Designing a minibinder against nodulation protein NodN

The target was nodulation protein NodN from Comamonadaceae.

Target sequence: MIKLFEDSNALALLGQKIGVSRWIPVPQQRITEFGRVTEDPDRMHIDPAWASLHSPFGKTFAFGFLTVSLLTRMVNDIVARPSDELSTLNYGFDRLRMLAPVLVDDRIRGHFVLKAMSLRSPTQYRAVYDVTVEIEGRAKPALVADWISVTNVAQPRTLMSAGGPSAGVPA

Starting binder sequence: SERQRRANEADYARQVRRLERYEREGATLEEVMSLLRALQPLVARGGVANDVALDAWLRLTVVKARAEQ

Predicted starting complex, target first:
């Protein structure tokens, strides 16, 4: 894991891949539970017997929002939480596209590039991750996203400019 | 193999032409289900990408809804 929110030289990582999560399985139980808690009991997702006859795959597939919801699980493999963290907010997306279905029992993992990072105050980071969610064994990713995170810390930070020509400051 | 890849492409192209005809002219429920049964083995053997198959299937569901009216 990288210490992104403790490293004063973190802007050196702009535009670079910062990590890849572990493989995450998407078994039927996870899909069905998600459908229940989100009150979306779509048979294509939660009914294997029906899907065997009526889906193009002969099996169920994950909700697109289930894949999105797993981004937090993925980033936890990559970015260390700072020791003085007060909060981290899922602040939304500048871009999100669902590109391919995740079938039941597929495994997925997230590839993260640091797209933007700044201190909005001495104790508040804003980071944007360019995320690609890979489906094991398939060429097309499940989704791509520019995912915005806001992290508040107790101790003031400094964030050094990237070496050489100054890297662009995120918008 | 290259032969199998070409055969899969030709098979999928036939299914797309069936789908396009059904979209223009309508179809019976039996014809809709026949097309789905032809699509499933293509998808299962990797002959068409899953997102492409899902898009075709979504188009087919509109044809199916019209047939059920």
């Amino acid at each position: 894991m990288i210490k992104l929110f403790e490293d004063s030289n973190a802007l050196a990582l702009l535009g670079q891949k910062i990590g890849v999560s572990r493989w995450i399985p998407v078994p039927q139980q996870r899909i069905t539970e998600f459908g229940r808690v989100t009150e979306d009991p779509d048979r294509m997702h939660i009914d294997p017997a029906w899907a065997s006859l009526h889906s193009p795959f002969g099996k169920t597939f994950a909700f697109g929002f289930l894949t999105v919801s797993l981004l937090t699980r993925m980033v936890n493999d990559i970015v260390a939480r700072p020791s003085d963290e007060l909060s981290t907010l899922n602040y939304g997306f500048d871009r999100l596209r669902m590109l391919a279905p995740v079938l039941v029992d597929d495994r997925i993992r997230g590839h993260f590039v640091l797209k933007a990072m700044s201190l909005r105050s001495p104790t508040q980071y804003r980071a944007v991750y360019d995320v690609t969610v890979e489906i094991e064994g398939r060429a097309k990713p499940a989704l791509v996203a520019d995912w915005i995170s806001v992290t508040n810390v107790a101790q003031p930070r400094t964030l050094m400019s990237a070496g050489g020509p100054s890297a662009g400051v995120p918008a | 193999s290259e032969r199998q890849r070409r055969a899969n492409e030709a098979d999928y192209a036939r299914q797309v032409r069936r789908l396009e005809r059904y979209e223009r002219e309508g179809a019976t429920l039996e014809e809709v289900m026949s097309l789905l049964r032809a699509l499933q083995p293509l998808v299962a053997r990797g002959g068409v990408a899953n997102d492409v198959a899902l898009d075709a299937w979504l188009r087919l569901t509109v044809v199916k809804a019209r047939a059920e009216q």

All structures and outcomes here were computed, so each verdict reflects a predicted interface rather than a measured affinity.

The first candidate carried L36E, N50D and L54I, and was expected to reduce affinity sharply. In the starting binder, L36 on helix 2 lay against target H54. On helix 3, N50 met target F57 and P101, while L54 rested on target F57, F61 and P101. The mutant could not be placed reliably on the target. Bringing carboxylates up to these largely nonpolar surfaces may have been costly, since charged groups shed water reluctantly. The starting design remained the parent sequence.

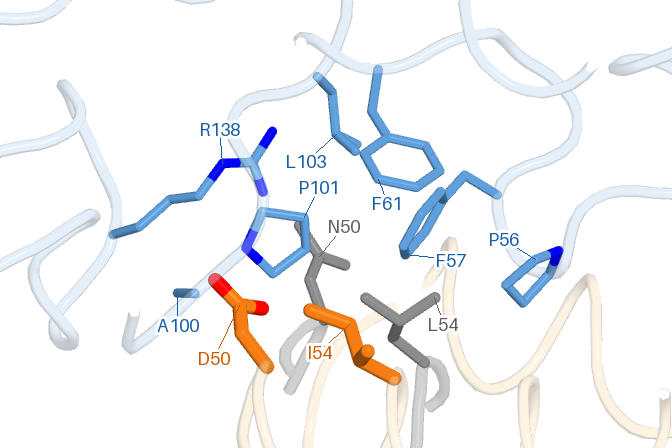
L54I and N50D laid onto the parent's pose near target F57, F61 and P101, with old side chains in gray, new ones in orange and target residues in blue. Here and below, any dashes link polar atoms that lie close in one sampled model; the discussion ignores those that don't recur across predictions.

Next came N50R with L54I, for which a large drop in affinity was predicted. No dependable model of the complex emerged. Arginine is long and charged for a site beside target F57 and P101, and isoleucine branches closer to the backbone than leucine does. Both candidates so far contained L54I, so the effect of charge at binder position 50 could not be separated from it.

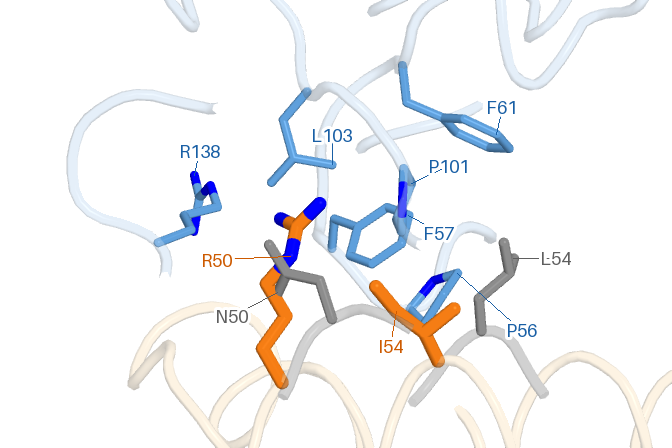
N50R and L54I laid onto the parent's pose, with target F57, F61, P101 and R138.

Together, L36V, V43A and L54M were expected to reduce affinity greatly. The parent's L36 had leaned on target H54, and its V43 and L54 both on target F57, but the new binding mode was uncertain. All the replacements were nonpolar, which suggested that reach and shape mattered too: valine and alanine shortened the helix 2 side chains, and methionine made position 54 more flexible.

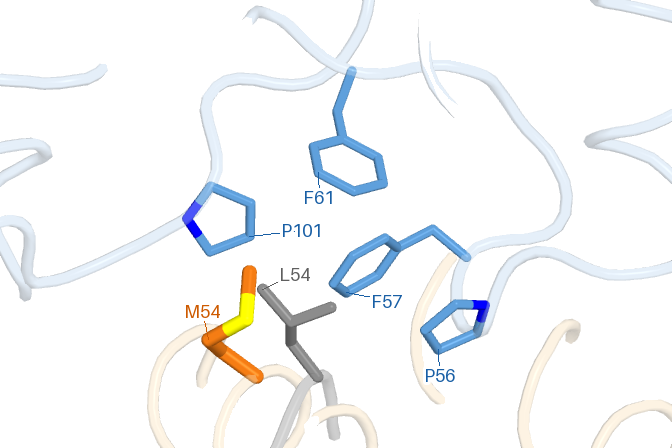
L54M beside target P56, F57, F61 and P101.

A candidate with M33R and L36G also had a much lower predicted affinity. Binder M33, on helix 2, had only grazed target L53 and H54, whereas L36 had sat firmly against that histidine. The mutant had no trustworthy placement. Glycine removes the side chain and tends to destabilize helices, making it a plausible cause, though the arginine may have contributed.

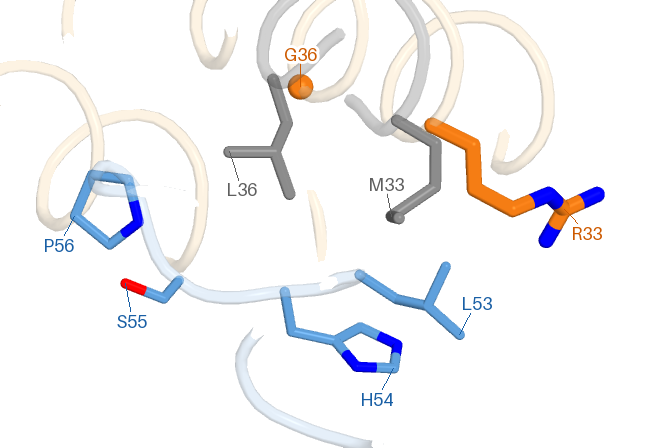
L36G and M33R near target L53, H54, S55 and P56.

The pairing of N50P and L54F was expected to enhance affinity. Binder P50 kept the contact with target F57 and exchanged P101 for L103 and R138. Binder F54 also let go of target P101 but stayed against F57 and F61. A phenyl ring offers a broad, rigid face to aromatic neighbors, and proline is often tolerated near the beginning of a helix, so either could have helped. This candidate became the parent sequence.

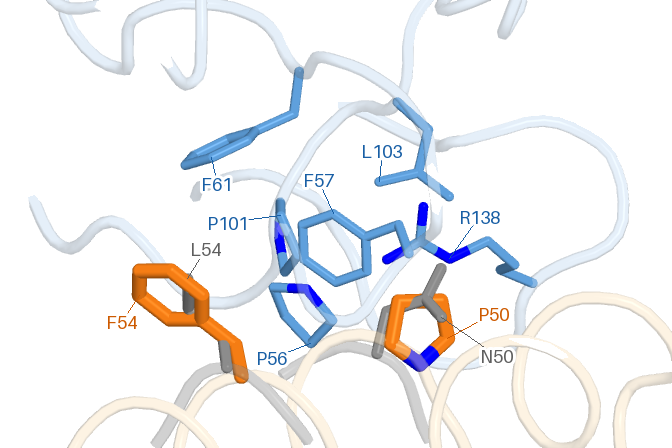
N50P and L54F among target F57, F61, P101, L103 and R138.

With Y22M, M33R and F54T, the expectation was reduced affinity. Binder position 22, on helix 1, had no lasting contact with the target before or after, and R33 lost the methionine's faint touch on target L53 and H54. The clearest change was at binder position 54, where threonine lost target F61 and merely brushed F57 and P101. A small, polar side chain probably left that aromatic surface poorly covered.

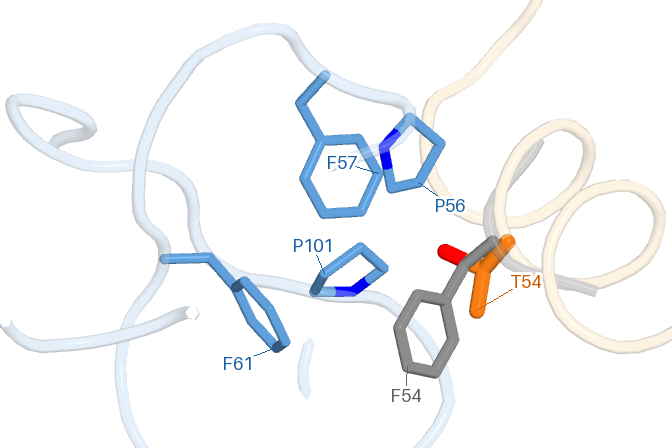
F54T near target P56, F57, F61 and P101.

M33H, Q40D and V43Y, all on helix 2, were expected to reduce affinity severely. In the parent sequence, Q40 hydrogen-bonded to the backbone of target S52 and S55 and lay against G58, while V43 met target F57. The mutant's position on the target was unresolved. Aspartate is shorter than glutamine and lacks its hydrogen-bond donor, and tyrosine may have crowded the valine's space. The histidine's part was unknown.

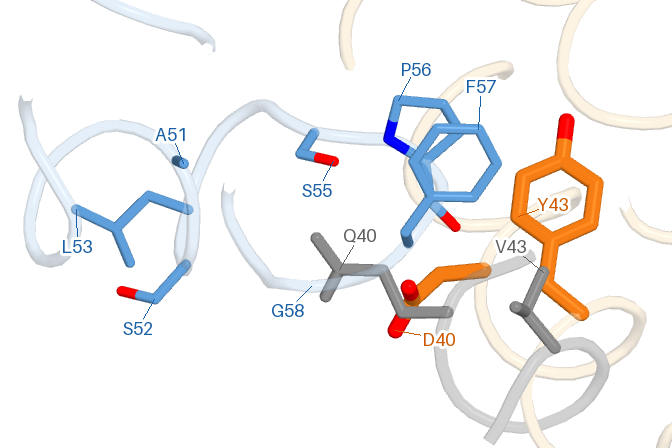
Q40D and V43Y alongside target S52, S55, P56, F57 and G58.

Predicted affinity fell steeply for L36D, F54Y and W57F. Binder W57, on helix 3, had covered target M44 and P56 and hydrogen-bonded to the backbone of H54. Phenylalanine has no ring NH with which to make such a bond. Meanwhile, aspartate replaced the leucine against target H54, and tyrosine added a hydroxyl near target F57 and F61. Without a credible model of the complex, the loss could not be pinned on any single mutation.

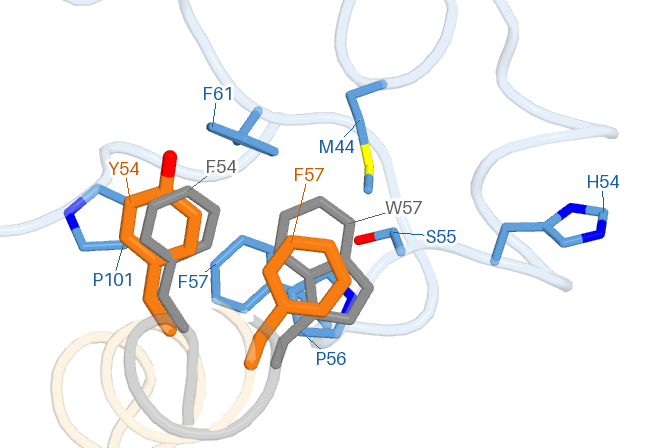
W57F and F54Y with target M44, H54, P56, F57 and F61.

The combination of L39Y and F54I was expected to reduce affinity substantially. Binder Y39, on helix 2, skimmed target P56 just as leucine had, and I54 still reached target F57 and F61. Binder P50 even gained a contact with target P101, and binder A53 settled onto P56. The contacts therefore did not explain the result. Isoleucine may have fitted the same neighbors less well than a flat ring, but the tyrosine could also have been responsible.

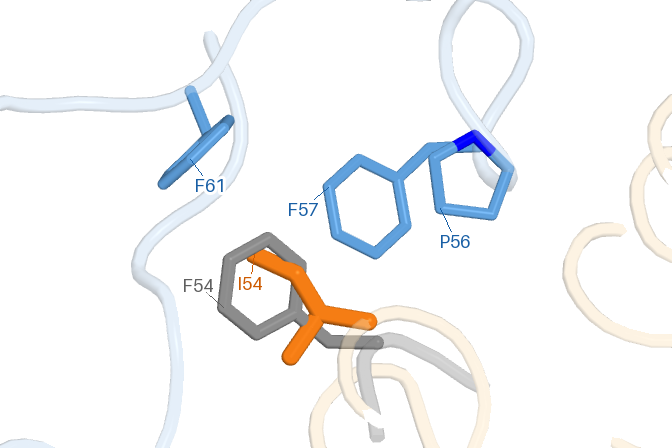
F54I next to target P56, F57 and F61.

For E30A, P50L and F54L, a large reduction in affinity was expected. Binder position 30, on helix 2, stayed clear of the target. Binder L50 added target P101 to the proline's partners, and W57 picked up target S55. However, L54 held only target F57, losing F61, and binder D51 slipped off target A100. The gains apparently did not make up for these losses, consistent with a preference for phenylalanine at position 54.

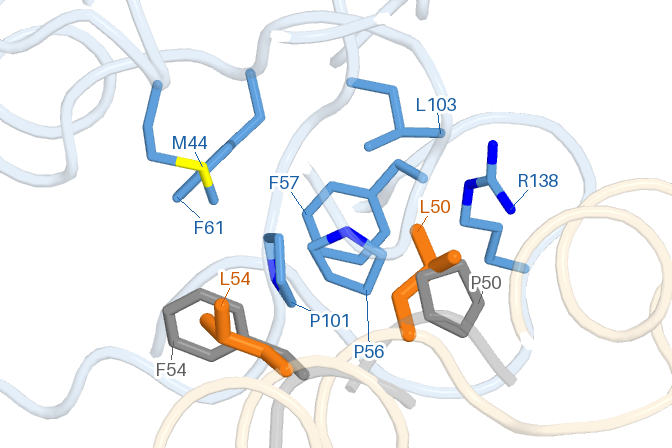
P50L and F54L among target F57, F61, P101, L103 and R138.

L36I and Q40N came next and were expected to reduce affinity markedly. The model could not settle on how this candidate bound, although both mutations were conservative. Asparagine keeps glutamine's amide but is one carbon shorter, and may have fallen short of the backbone of target S52 and S55. Isoleucine presents a different shape from leucine to target H54. One or both sites seemed to need a precise geometry.

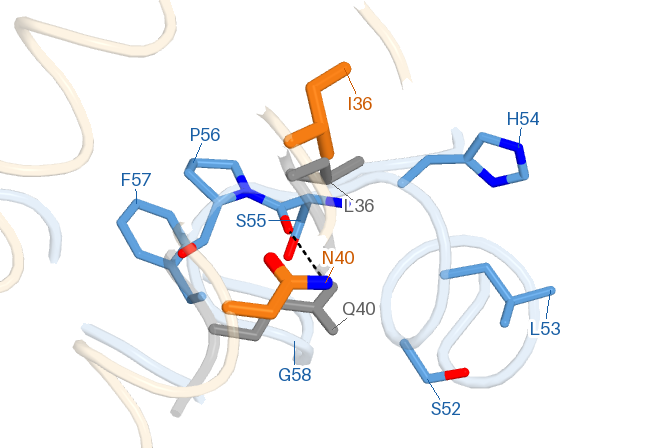
Q40N and L36I beside target S52, H54, S55 and G58.

Introducing L39K and P50D gave a far lower predicted affinity. Binder L39 had been at the fringe of target P56, and P50 against target F57, L103 and R138. No convincing complex remained. Although aspartate might in principle pair with R138, it would also bring a charge up to the nonpolar F57 and L103, a possible cost alongside any from the lysine.

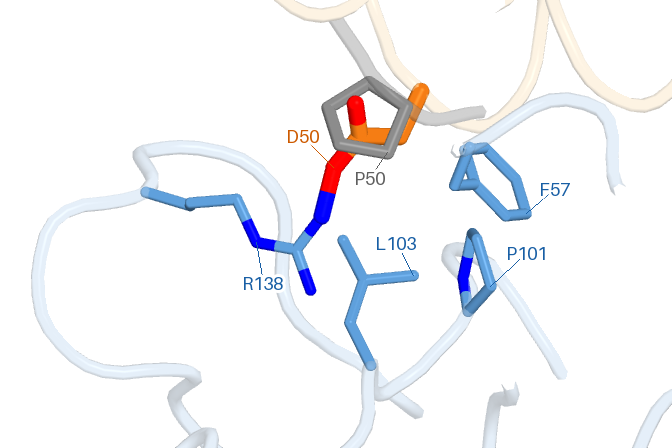
P50D near target F57, P101, L103 and R138.

The helix 3 mutations D51S, A53M and F54R were expected to reduce affinity heavily. Binder D51 had lain against target A100 and K140, forming a salt bridge with the lysine, and A53 had lightly touched target P56. The new arrangement was too uncertain to interpret. Serine could not supply the salt bridge, methionine added bulk, and arginine put a charge where the parent's ring had met target F57 and F61.

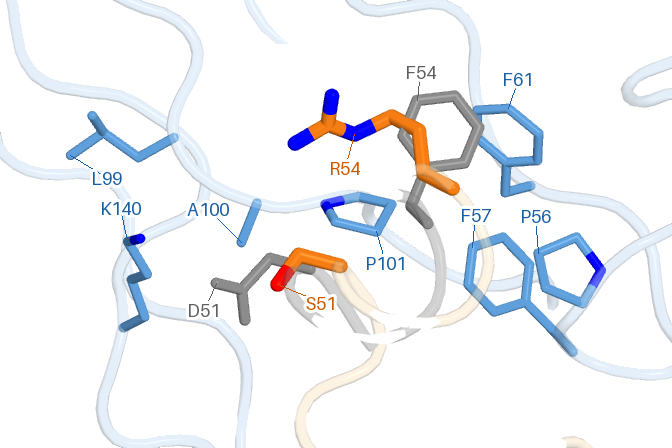
D51S and F54R laid onto the parent's pose, with target F57, F61, A100 and K140.

A much weaker predicted affinity followed from L36F, L39Y and D51E. Binder F36 lost the leucine's contact with target H54 and only skirted P56, as did Y39. The longer E51 stayed against target A100 and K140, but its salt bridge moved to R138. Losing the histidine contact or redirecting the charge pair may have hurt, and L39Y had also appeared in an earlier unfavorable candidate.

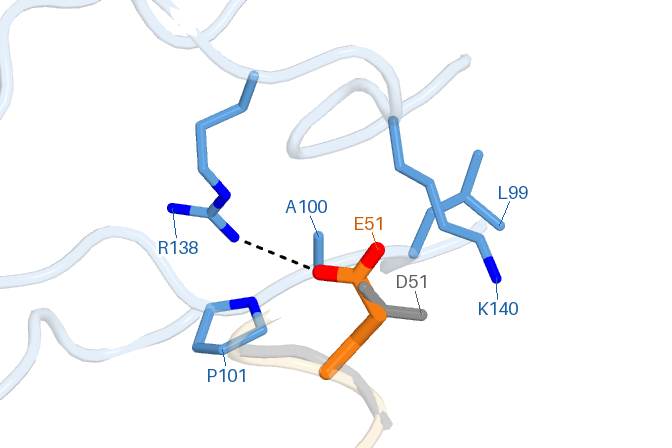
D51E with target A100, P101, R138 and K140.

V32A with P50D was expected to reduce affinity drastically. Binder V32, on helix 2, had no persistent contact with the target, so P50D was the only direct change to the interface. As with the other candidates containing D50, the binder could not be positioned with confidence. This strengthened the inference that a carboxylate suited the site by target F57 poorly, although V32A could have loosened the binder's own fold.

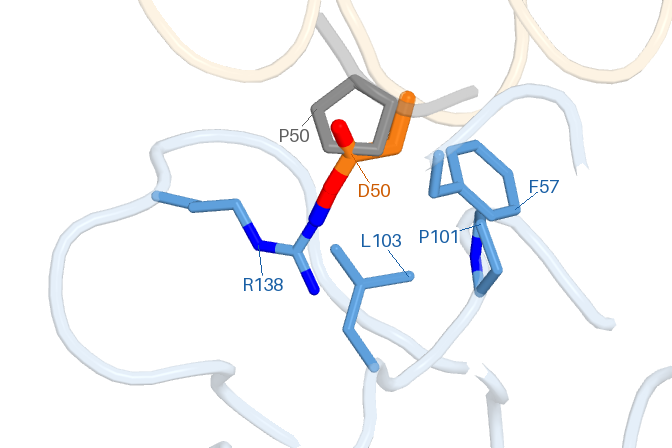
P50D alongside target F57, P101, L103 and R138.

The candidate bearing N8D, P41A and P50N was expected to enhance affinity. Restoring asparagine at binder position 50 kept target F57, regained P101 and gave up L103 and R138, while binder Q40 shifted from target G58 back to P56. Neither D8 on helix 1 nor A41 on helix 2 made a steady target contact, though replacing proline with alanine may have stabilized helix 2. The gain could not be assigned to one mutation, and all three were carried forward.

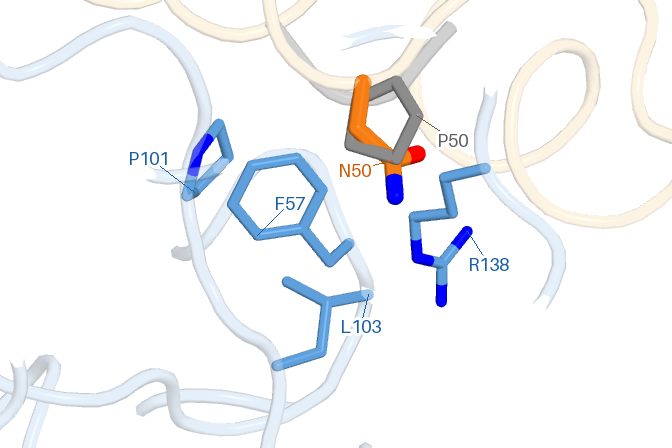
P50N beside target F57, P101, L103 and R138.

That candidate was the best overall, with a confidently modelled interface and a predicted affinity far above the starting binder's. Its net mutations were N8D, P41A and L54F, of which only the last lay at the interface.

Final binder sequence: SERQRRADEADYARQVRRLERYEREGATLEEVMSLLRALQALVARGGVANDVAFDAWLRLTVVKARAEQ

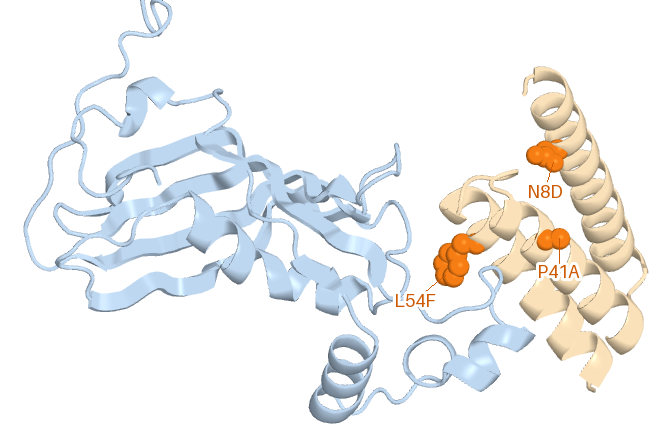
The final complex, with the target in pale blue, the binder in pale orange and side chains that differ from the start as orange spheres.

The predictions favored a binder that used helices 2 and 3 to cover target F57 and its surroundings. On helix 3, they favored phenylalanine at position 54 against target F57 and F61, and tryptophan at 57 to cover target M44 and P56 and bond to the H54 backbone. Position 50 did best with an uncharged, compact residue, asparagine or proline, and position 51 with aspartate paired to target K140. On helix 2, they favored leucine at 36 against target H54, glutamine at 40 to reach the backbone of target S52 and S55, and valine at 43 against target F57.

The predictions disfavored charge at binder positions 36, 50 and 54, shorter side chains at 40, and replacing the phenylalanine at 54. Because mutations always came in groups, these preferences were inferences, but even conservative substitutions at the interface repeatedly accompanied large losses in predicted affinity.